A tyrosine on one of the target's helices marks this site, lying among other aromatic residues beside a stretch rich in acidic side chains. The target is a tail assembly chaperone from Ceetrepovirus, possibly one domain of it, and the binder is an 88-residue minibinder.

Target sequence: MAKFEDMLTKAQARAKASKKNKEPFVIEIEGETYSIDYPDAQAYLEMSTLDESEILQQMKVVFRNNPRAFNALMRSLAGQPAEVIEVVLDEMFAFWNDDSLAQPGKSKA

Starting binder: SFFGAVDRLIAQLESFLASKAFSDLAFGNDMNVFRPYNGLKKARAAGDEARIRELMRRFLERTEASKGARANEGLREIMARARETLRQ

Predicted starting complex, target first:
């Protein structure tokens, strides 16, 4: 019998050993600083079904656990070109692509 | 033909998504693969060549800027095929 809790334990150990950058993305919006957590498994799966044209859905998924940042961003979009949202997402993804920014305790042996 | 080359690119993306090399990518590069893959399928079904070209350019822009993408052999092969397809 397979137990989901055992699978979670294995997954958590693999995640802890990961060299990937999982630091929060920090953004300043209208003078206030917000921290956006690395996407969890649910967010990952939701994002895997989206395409380039589904920008609002992408934003909702990535910002799900930081409604203050989401609301600040939504307010700041007034009068701005639609490309702003895409650029914000691109910057976040580029940040998480940079493994040199990974937490210091995750160095290679 | 261009659409034929796009069909082969989409097939290569599908194979890559099931590969070990894909599992080695960082989250942002996972998104740099998922988004153009899902978008290319829709644009190809619509026969929208201009949209396909835009998606491929965006894909290349993002992956060429990433050390992790350039270091991934499977993704490098897809990047090369995308460049070749755009020349058609």
């Amino acid at each position: 019998m397979a137990k989901f809790e055992d699978m979670l334990t294995k997954a958590q150990a693999r995640a802890k050993a990961s060299k990937k950058n999982k630091e929060p993305f920090v953004i300043e919006i209208e003078g206030e600083t917000y921290s956006i957590d690395y996407p969890d498994a649910q967010a990952y799966l939701e994002m895997s079904t989206l395409d380039e044209s589904e920008i609002l859905q992408q934003m909702k998924v990535v910002f799900r656990n930081n409604p203050r940042a989401f609301n600040a961003l939504m307010r700041s979009l007034a009068g701005q070109p639609a490309e702003v949202i895409e650029v914000v997402l691109d910057e976040m993804f580029a940040f998480w692509n940079d493994d040199s920014l990974a937490q210091p305790g995750k160095s290679k042996a | 033909s261009f659409f034929g080359a796009v069909d082969r690119l989409i097939a290569q993306l599908e194979s890559f998504l099931a590969s070990k090399a894909f599992s080695d990518l960082a989250f942002g590069n996972d998104m740099n693969v998922f988004r153009p893959y899902n978008g290319l399928k829709k644009a190809r079904a619509a026969g929208d060549e201009a949209r396909i070209r835009e998606l491929m350019r965006r894909f290349l822009e993002r992956t060429e800027a990433s050390k992790g993408a350039r270091a991934n052999e499977g993704l490098r092969e897809i990047m090369a095929r995308a460049r070749e397809t755009l020349r058609q």

That tyrosine, target Y44, faces the binder's helix 3, while helix 4 faces target E52, E86 and D90. Every structure and binding outcome here is predicted rather than measured. Each candidate is built on the incumbent, the best design so far, and residues belong to the binder unless marked as the target's.

## Candidate 1: G28Y/F34L

Our model estimates that G28Y/F34L greatly diminishes binding. In helix 3, the G28 backbone hydrogen-bonds to target N97, and F34 rests against target Y44 and S48. The variant cannot be placed reliably, and neither edit can be singled out.

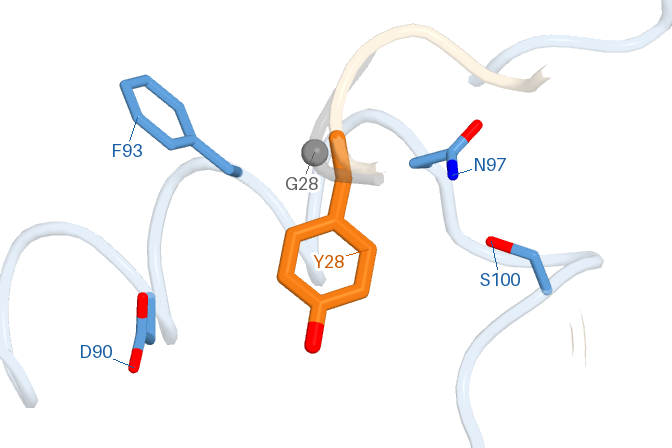
G28Y near target F93 and N97, with the old residue gray, the new one orange and target residues blue. Only one of the repeated predictions is pictured each time, with dashes for its possible hydrogen bonds; some don't hold up in repeat predictions, and the text doesn't count them.

## Candidate 2: G28V/R58H

Following G28V/R58H, the binder is expected to bind far less tightly. No dependable complex emerges. Valine may crowd the space glycine leaves near target N97, while histidine, mostly uncharged, is ill suited to R58's salt bridge with target E86.

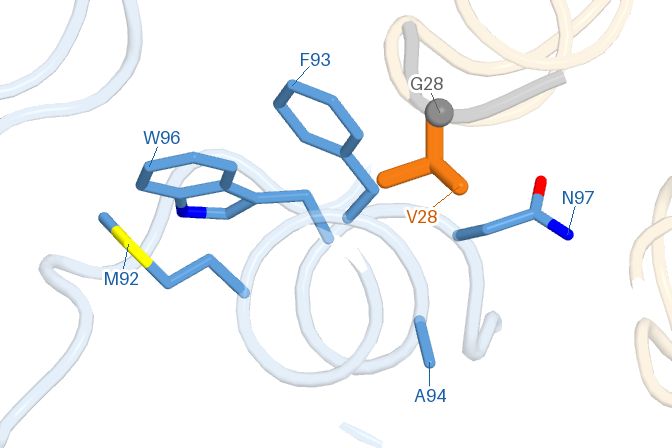
G28V near target F93, W96 and N97.

## Candidate 3: R35N

In the R35N variant, predicted binding is about as strong as the incumbent's. R35, in helix 3, forms salt bridges with target E52 and D90 and touches target D51, Q58 and F93. Asparagine keeps only packing against target D51 and E52, so those bridges appear dispensable. The edit is not adopted.

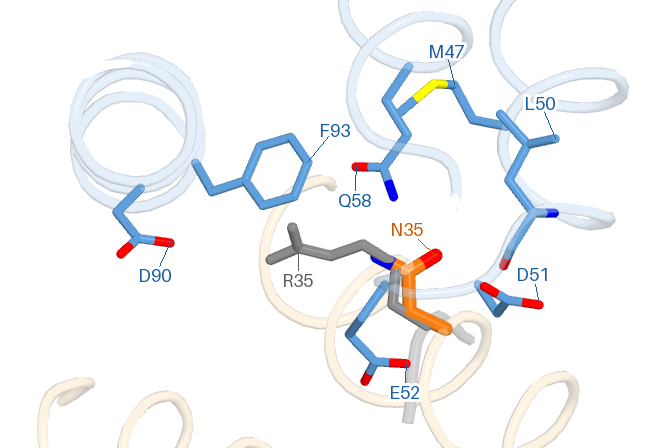
R35N among target D51, E52, Q58 and D90.

## Candidate 4: N29D/T63L

For N29D/T63L, computed binding is on par with the incumbent, which stays. Aspartate preserves position 29's side-chain hydrogen bond to target N97, although the backbone bonds from positions 28 and 29 disappear. Position 63 makes no lasting target contact either way.

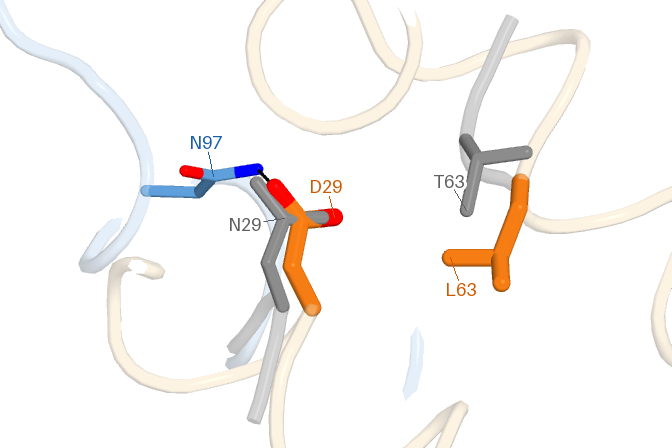
N29D/T63L with target N97.

## Candidate 5: A26F/R35N

Our model estimates that A26F/R35N diminishes binding. In the loop before helix 3, F26 reaches target K20 as well as N97, but R58 and R62 lose their salt bridges to target E86. Since R35N alone is neutral, the bulky phenylalanine is the likelier cause, at least in this pairing.

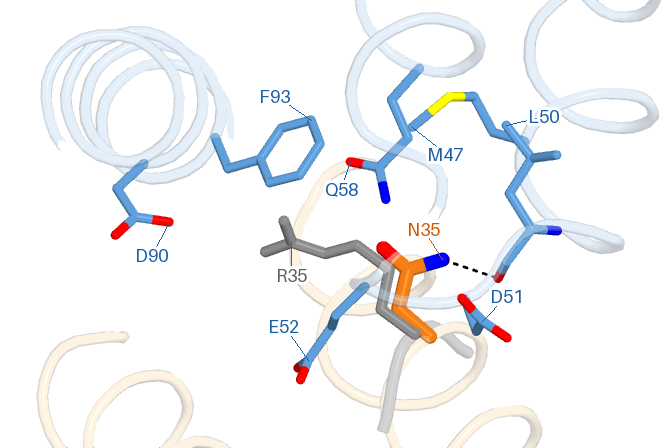
R35N beside target L50, D51 and E52.

## Candidate 6: G28L/N29H

Following G28L/N29H, the binder is predicted to hold the target much less tightly. Both original residues hydrogen-bond to target N97, and the variant finds no trustworthy placement. All three replacements of G28 accompany large losses, suggesting little room there, though none is tested alone.

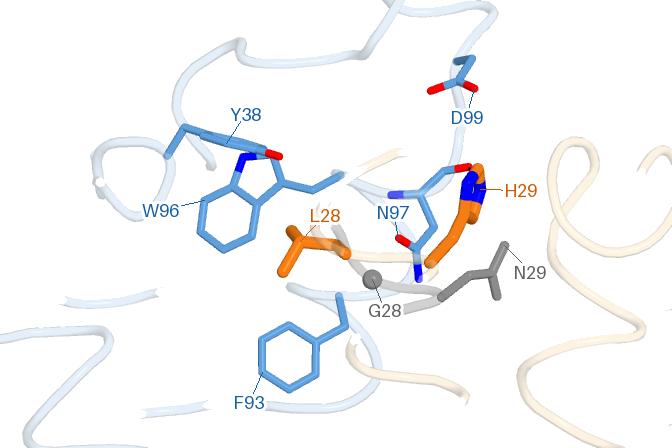
G28L/N29H near target W96, N97 and D99.

## Candidate 7: L25M/R62H

In the L25M/R62H variant, modelled binding is weaker than the incumbent's. M25 retains the loop's backbone hydrogen bond to target K20. R62 pairs with target E52, E86 and D90, whereas the shorter histidine reaches only the last of these, which probably explains the loss.

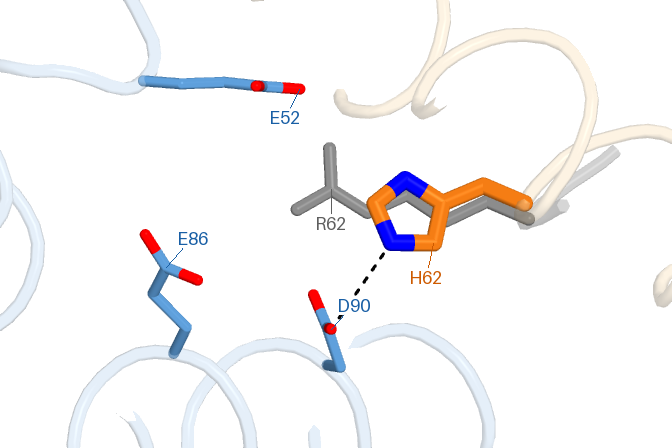
R62H facing target E52, E86 and D90.

## Candidate 8: S23N/L25E

For S23N/L25E, computed binding falls far below the incumbent's. S23, in helix 2, only grazes target K20, and L25 bonds to it through the backbone. These contacts do not explain so large a loss, and the variant's position is uncertain.

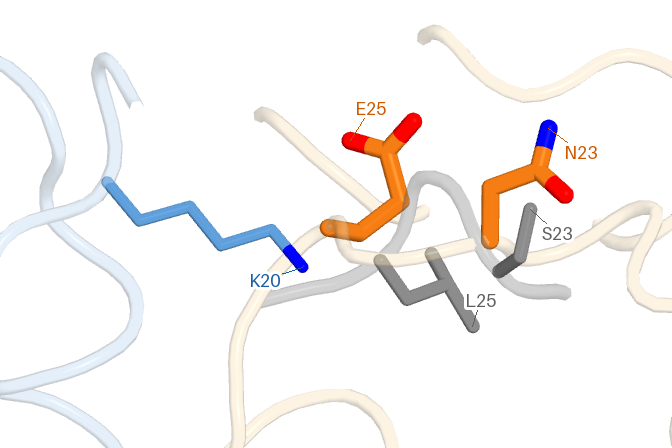
S23N/L25E near target K20, with the variant laid onto the earlier design's pose.

## Candidate 9: F27R/R62K

Our model estimates that F27R/R62K sharply diminishes binding. F27, in helix 3, nestles among target Y38, P39, Y44, F93 and W96. Burying a charge in that largely aromatic pocket is probably costly, though R62K may contribute too. No reliable pose is available to inspect.

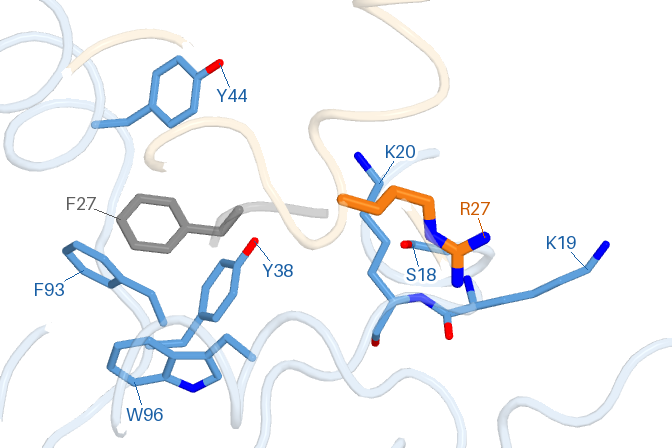
F27R near target Y38, Y44, F93 and W96, with the variant laid onto the earlier design's pose.

## Candidate 10: M31R/L55P

Following M31R/L55P, the binder is expected to bind far more weakly. M31 lies against target Y44, M47 and F93, and L55 against target E52, but the variant has no convincing fit. Arginine brings charge to a nonpolar patch and proline can disrupt helix 4, so either could be responsible.

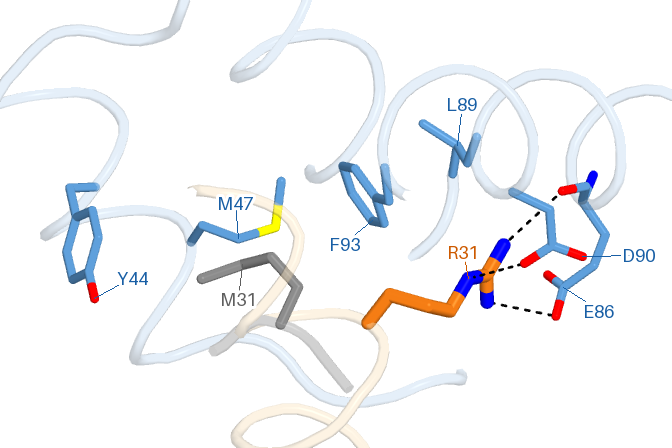
M31R near target Y44, M47 and F93.

## Candidate 11: F27Y

In the F27Y variant, predicted binding is weaker than the incumbent's. Tyrosine touches the same pocket residues as phenylalanine, while R35 slips away from target D51. The added hydroxyl may be giving up water without gaining a hydrogen-bond partner.

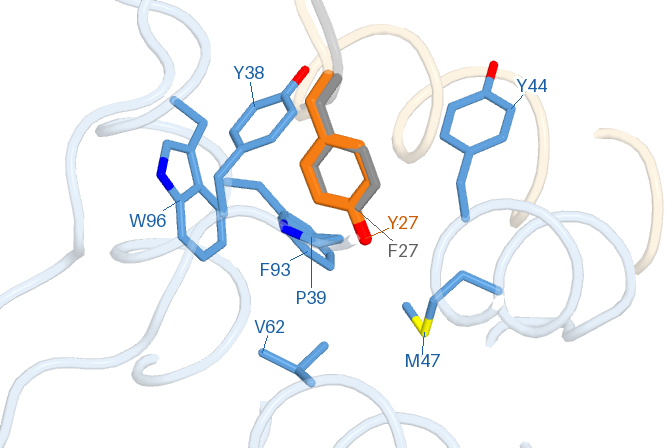
F27Y among target Y38, P39, Y44, F93 and W96.

## Candidate 12: F34Y/R58K

For F34Y/R58K, computed binding is stronger, and this design becomes the incumbent. Y34 still rests on target Y44 and S48, and K58 keeps the salt bridge to target E86 while also packing against it. A snugger lysine or a more polar ring could help, but the credit cannot be divided.

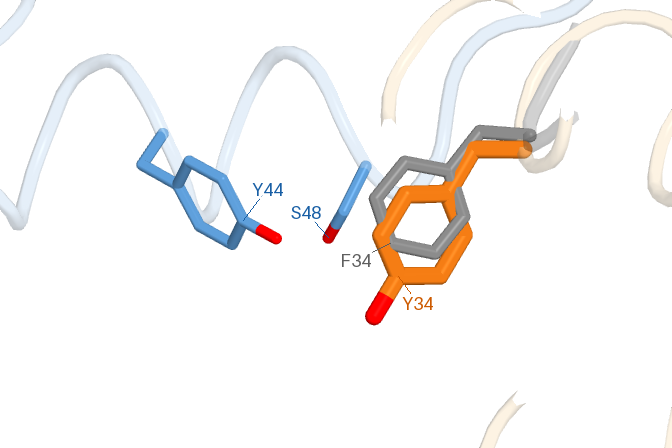
F34Y beside target Y44 and S48.

## Candidate 13: R62F/K67I

Our model estimates that R62F/K67I greatly reduces binding. Phenylalanine gives up R62's salt bridges and merely brushes target D90. In helix 5, position 67 loses its backbone hydrogen bond to target D99. As with R62H, the acidic patch seems to miss its positive partner.

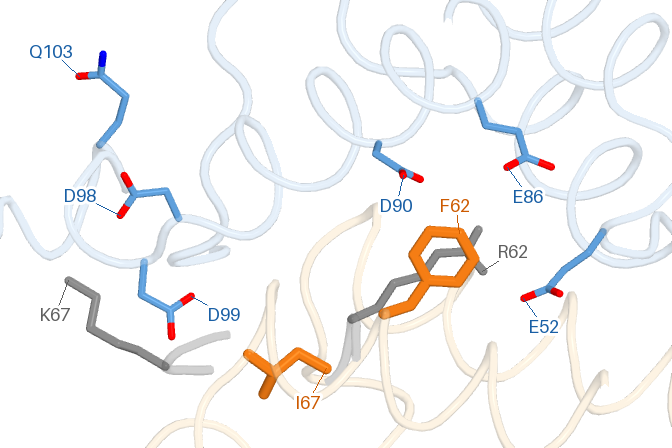
R62F/K67I near target E52, E86, D90 and D99.

## Candidate 14: N29Y

Following N29Y, the binder is predicted to bind far less tightly. Tyrosine still touches target N97 but makes no hydrogen bond to it, and S23 and L25 lose their backbone bonds to target K20. Since aspartate is tolerated, position 29 appears to need a small polar side chain.

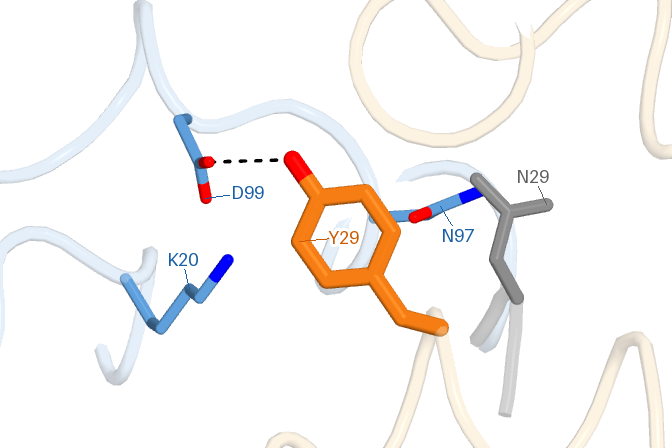
N29Y near target K20, N97 and D99.

## Candidate 15: D30V

In the D30V variant, modelled binding is weaker than the incumbent's. D30, in helix 3, both touches target Y44 and hydrogen-bonds to it. Valine offers only the packing, and M31 loses contact with the same tyrosine. The polar interaction therefore seems useful.

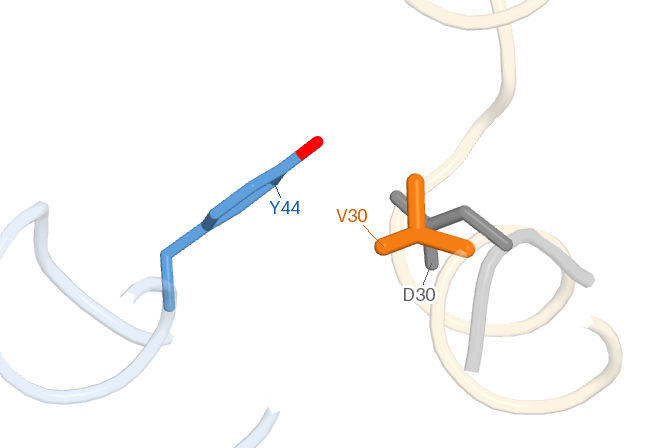
D30V beside target Y44.

## Candidate 16: D30Q

For D30Q, computed binding is stronger than the incumbent's, and the edit is carried forward. Glutamine keeps both the hydrogen bond and the packing with target Y44, so the contacts do not explain the gain. Perhaps a longer, neutral side chain makes the same bond at a lower cost of shedding water.

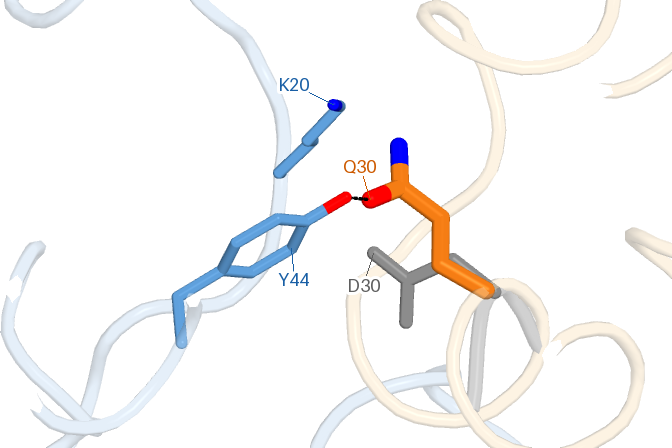
D30Q with target K20 and Y44.

## Candidate 17: R35K/K58R

Our model estimates that R35K/K58R leaves binding about unchanged, so the incumbent stays. K35 lies against target D51 and E52 without arginine's salt bridges, while R58 maintains the bridge to target E86. Ion pairs at position 35 again look optional.

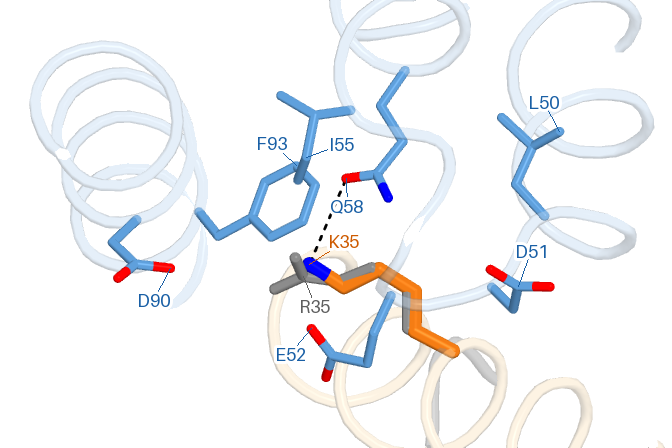
R35K among target D51, E52, Q58 and D90.

## Candidate 18: R35N/Y37F

Following R35N/Y37F, the binder is expected to bind more tightly, and both edits are kept. N35 trades salt bridges for hydrogen bonds to target Q58 and the backbone of target M47 and L50, plus a backbone-to-backbone bond with target E52. R51 replaces R62 as that glutamate's salt-bridge partner. Position 37 has no steady target contact before or after. The new network plausibly helps, but R35N alone is neutral in the starting design, so the gain may depend on Y37F or the earlier edits.

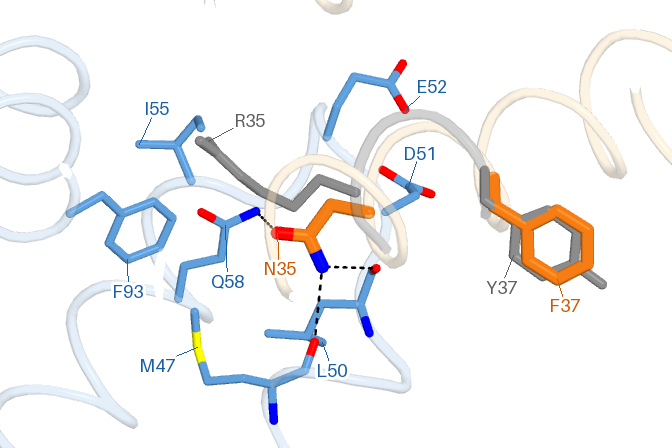
R35N/Y37F with target M47, L50, E52 and Q58.

## What this target wants

The best design carries D30Q/F34Y/R35N/Y37F/R58K and is predicted to bind far better than the start, with a confidently modelled interface.

Final binder: SFFGAVDRLIAQLESFLASKAFSDLAFGNQMNVYNPFNGLKKARAAGDEARIRELMRKFLERTEASKGARANEGLREIMARARETLRQ

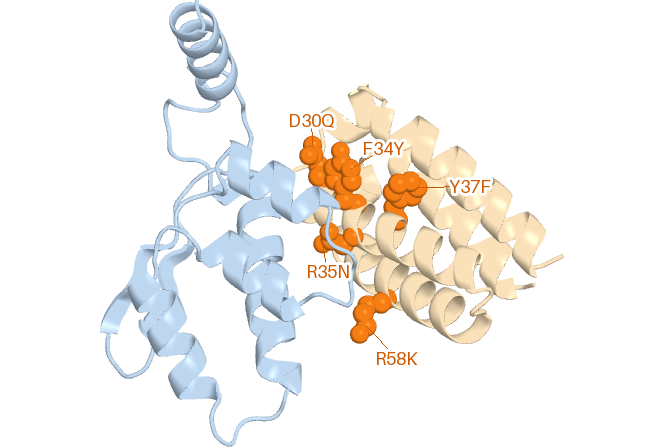
The final complex, with the target pale blue, the binder pale orange and side chains that differ from the start as orange spheres.

The predictions favor a nonpolar core on helix 3, with F27 in the target's aromatic pocket and M31 against target Y44, M47 and F93. Around it, they favor glycine at 28 and a small hydrogen-bonding residue at 29 for target N97, with glutamine at 30 and an aromatic ring at 34 for target Y44. N35 and N38 bond to the target's backbone, while the backbone at 23 and 25 holds target K20.

Toward the acidic side, the favored design places positive charges: K42 for target D51 and E54, R51 for target E52, lysine or arginine at 58 for target E86, and R62 for target E86 and D90.

Single edits argue against a hydroxyl on the ring at 27, a bulky ring at 29 and losing the hydrogen bond at 30. Less directly, paired edits suggest avoiding charge at 27 or 31, bulk at 26 or 28, proline in helix 4, the S23N/L25E combination and replacement of R62.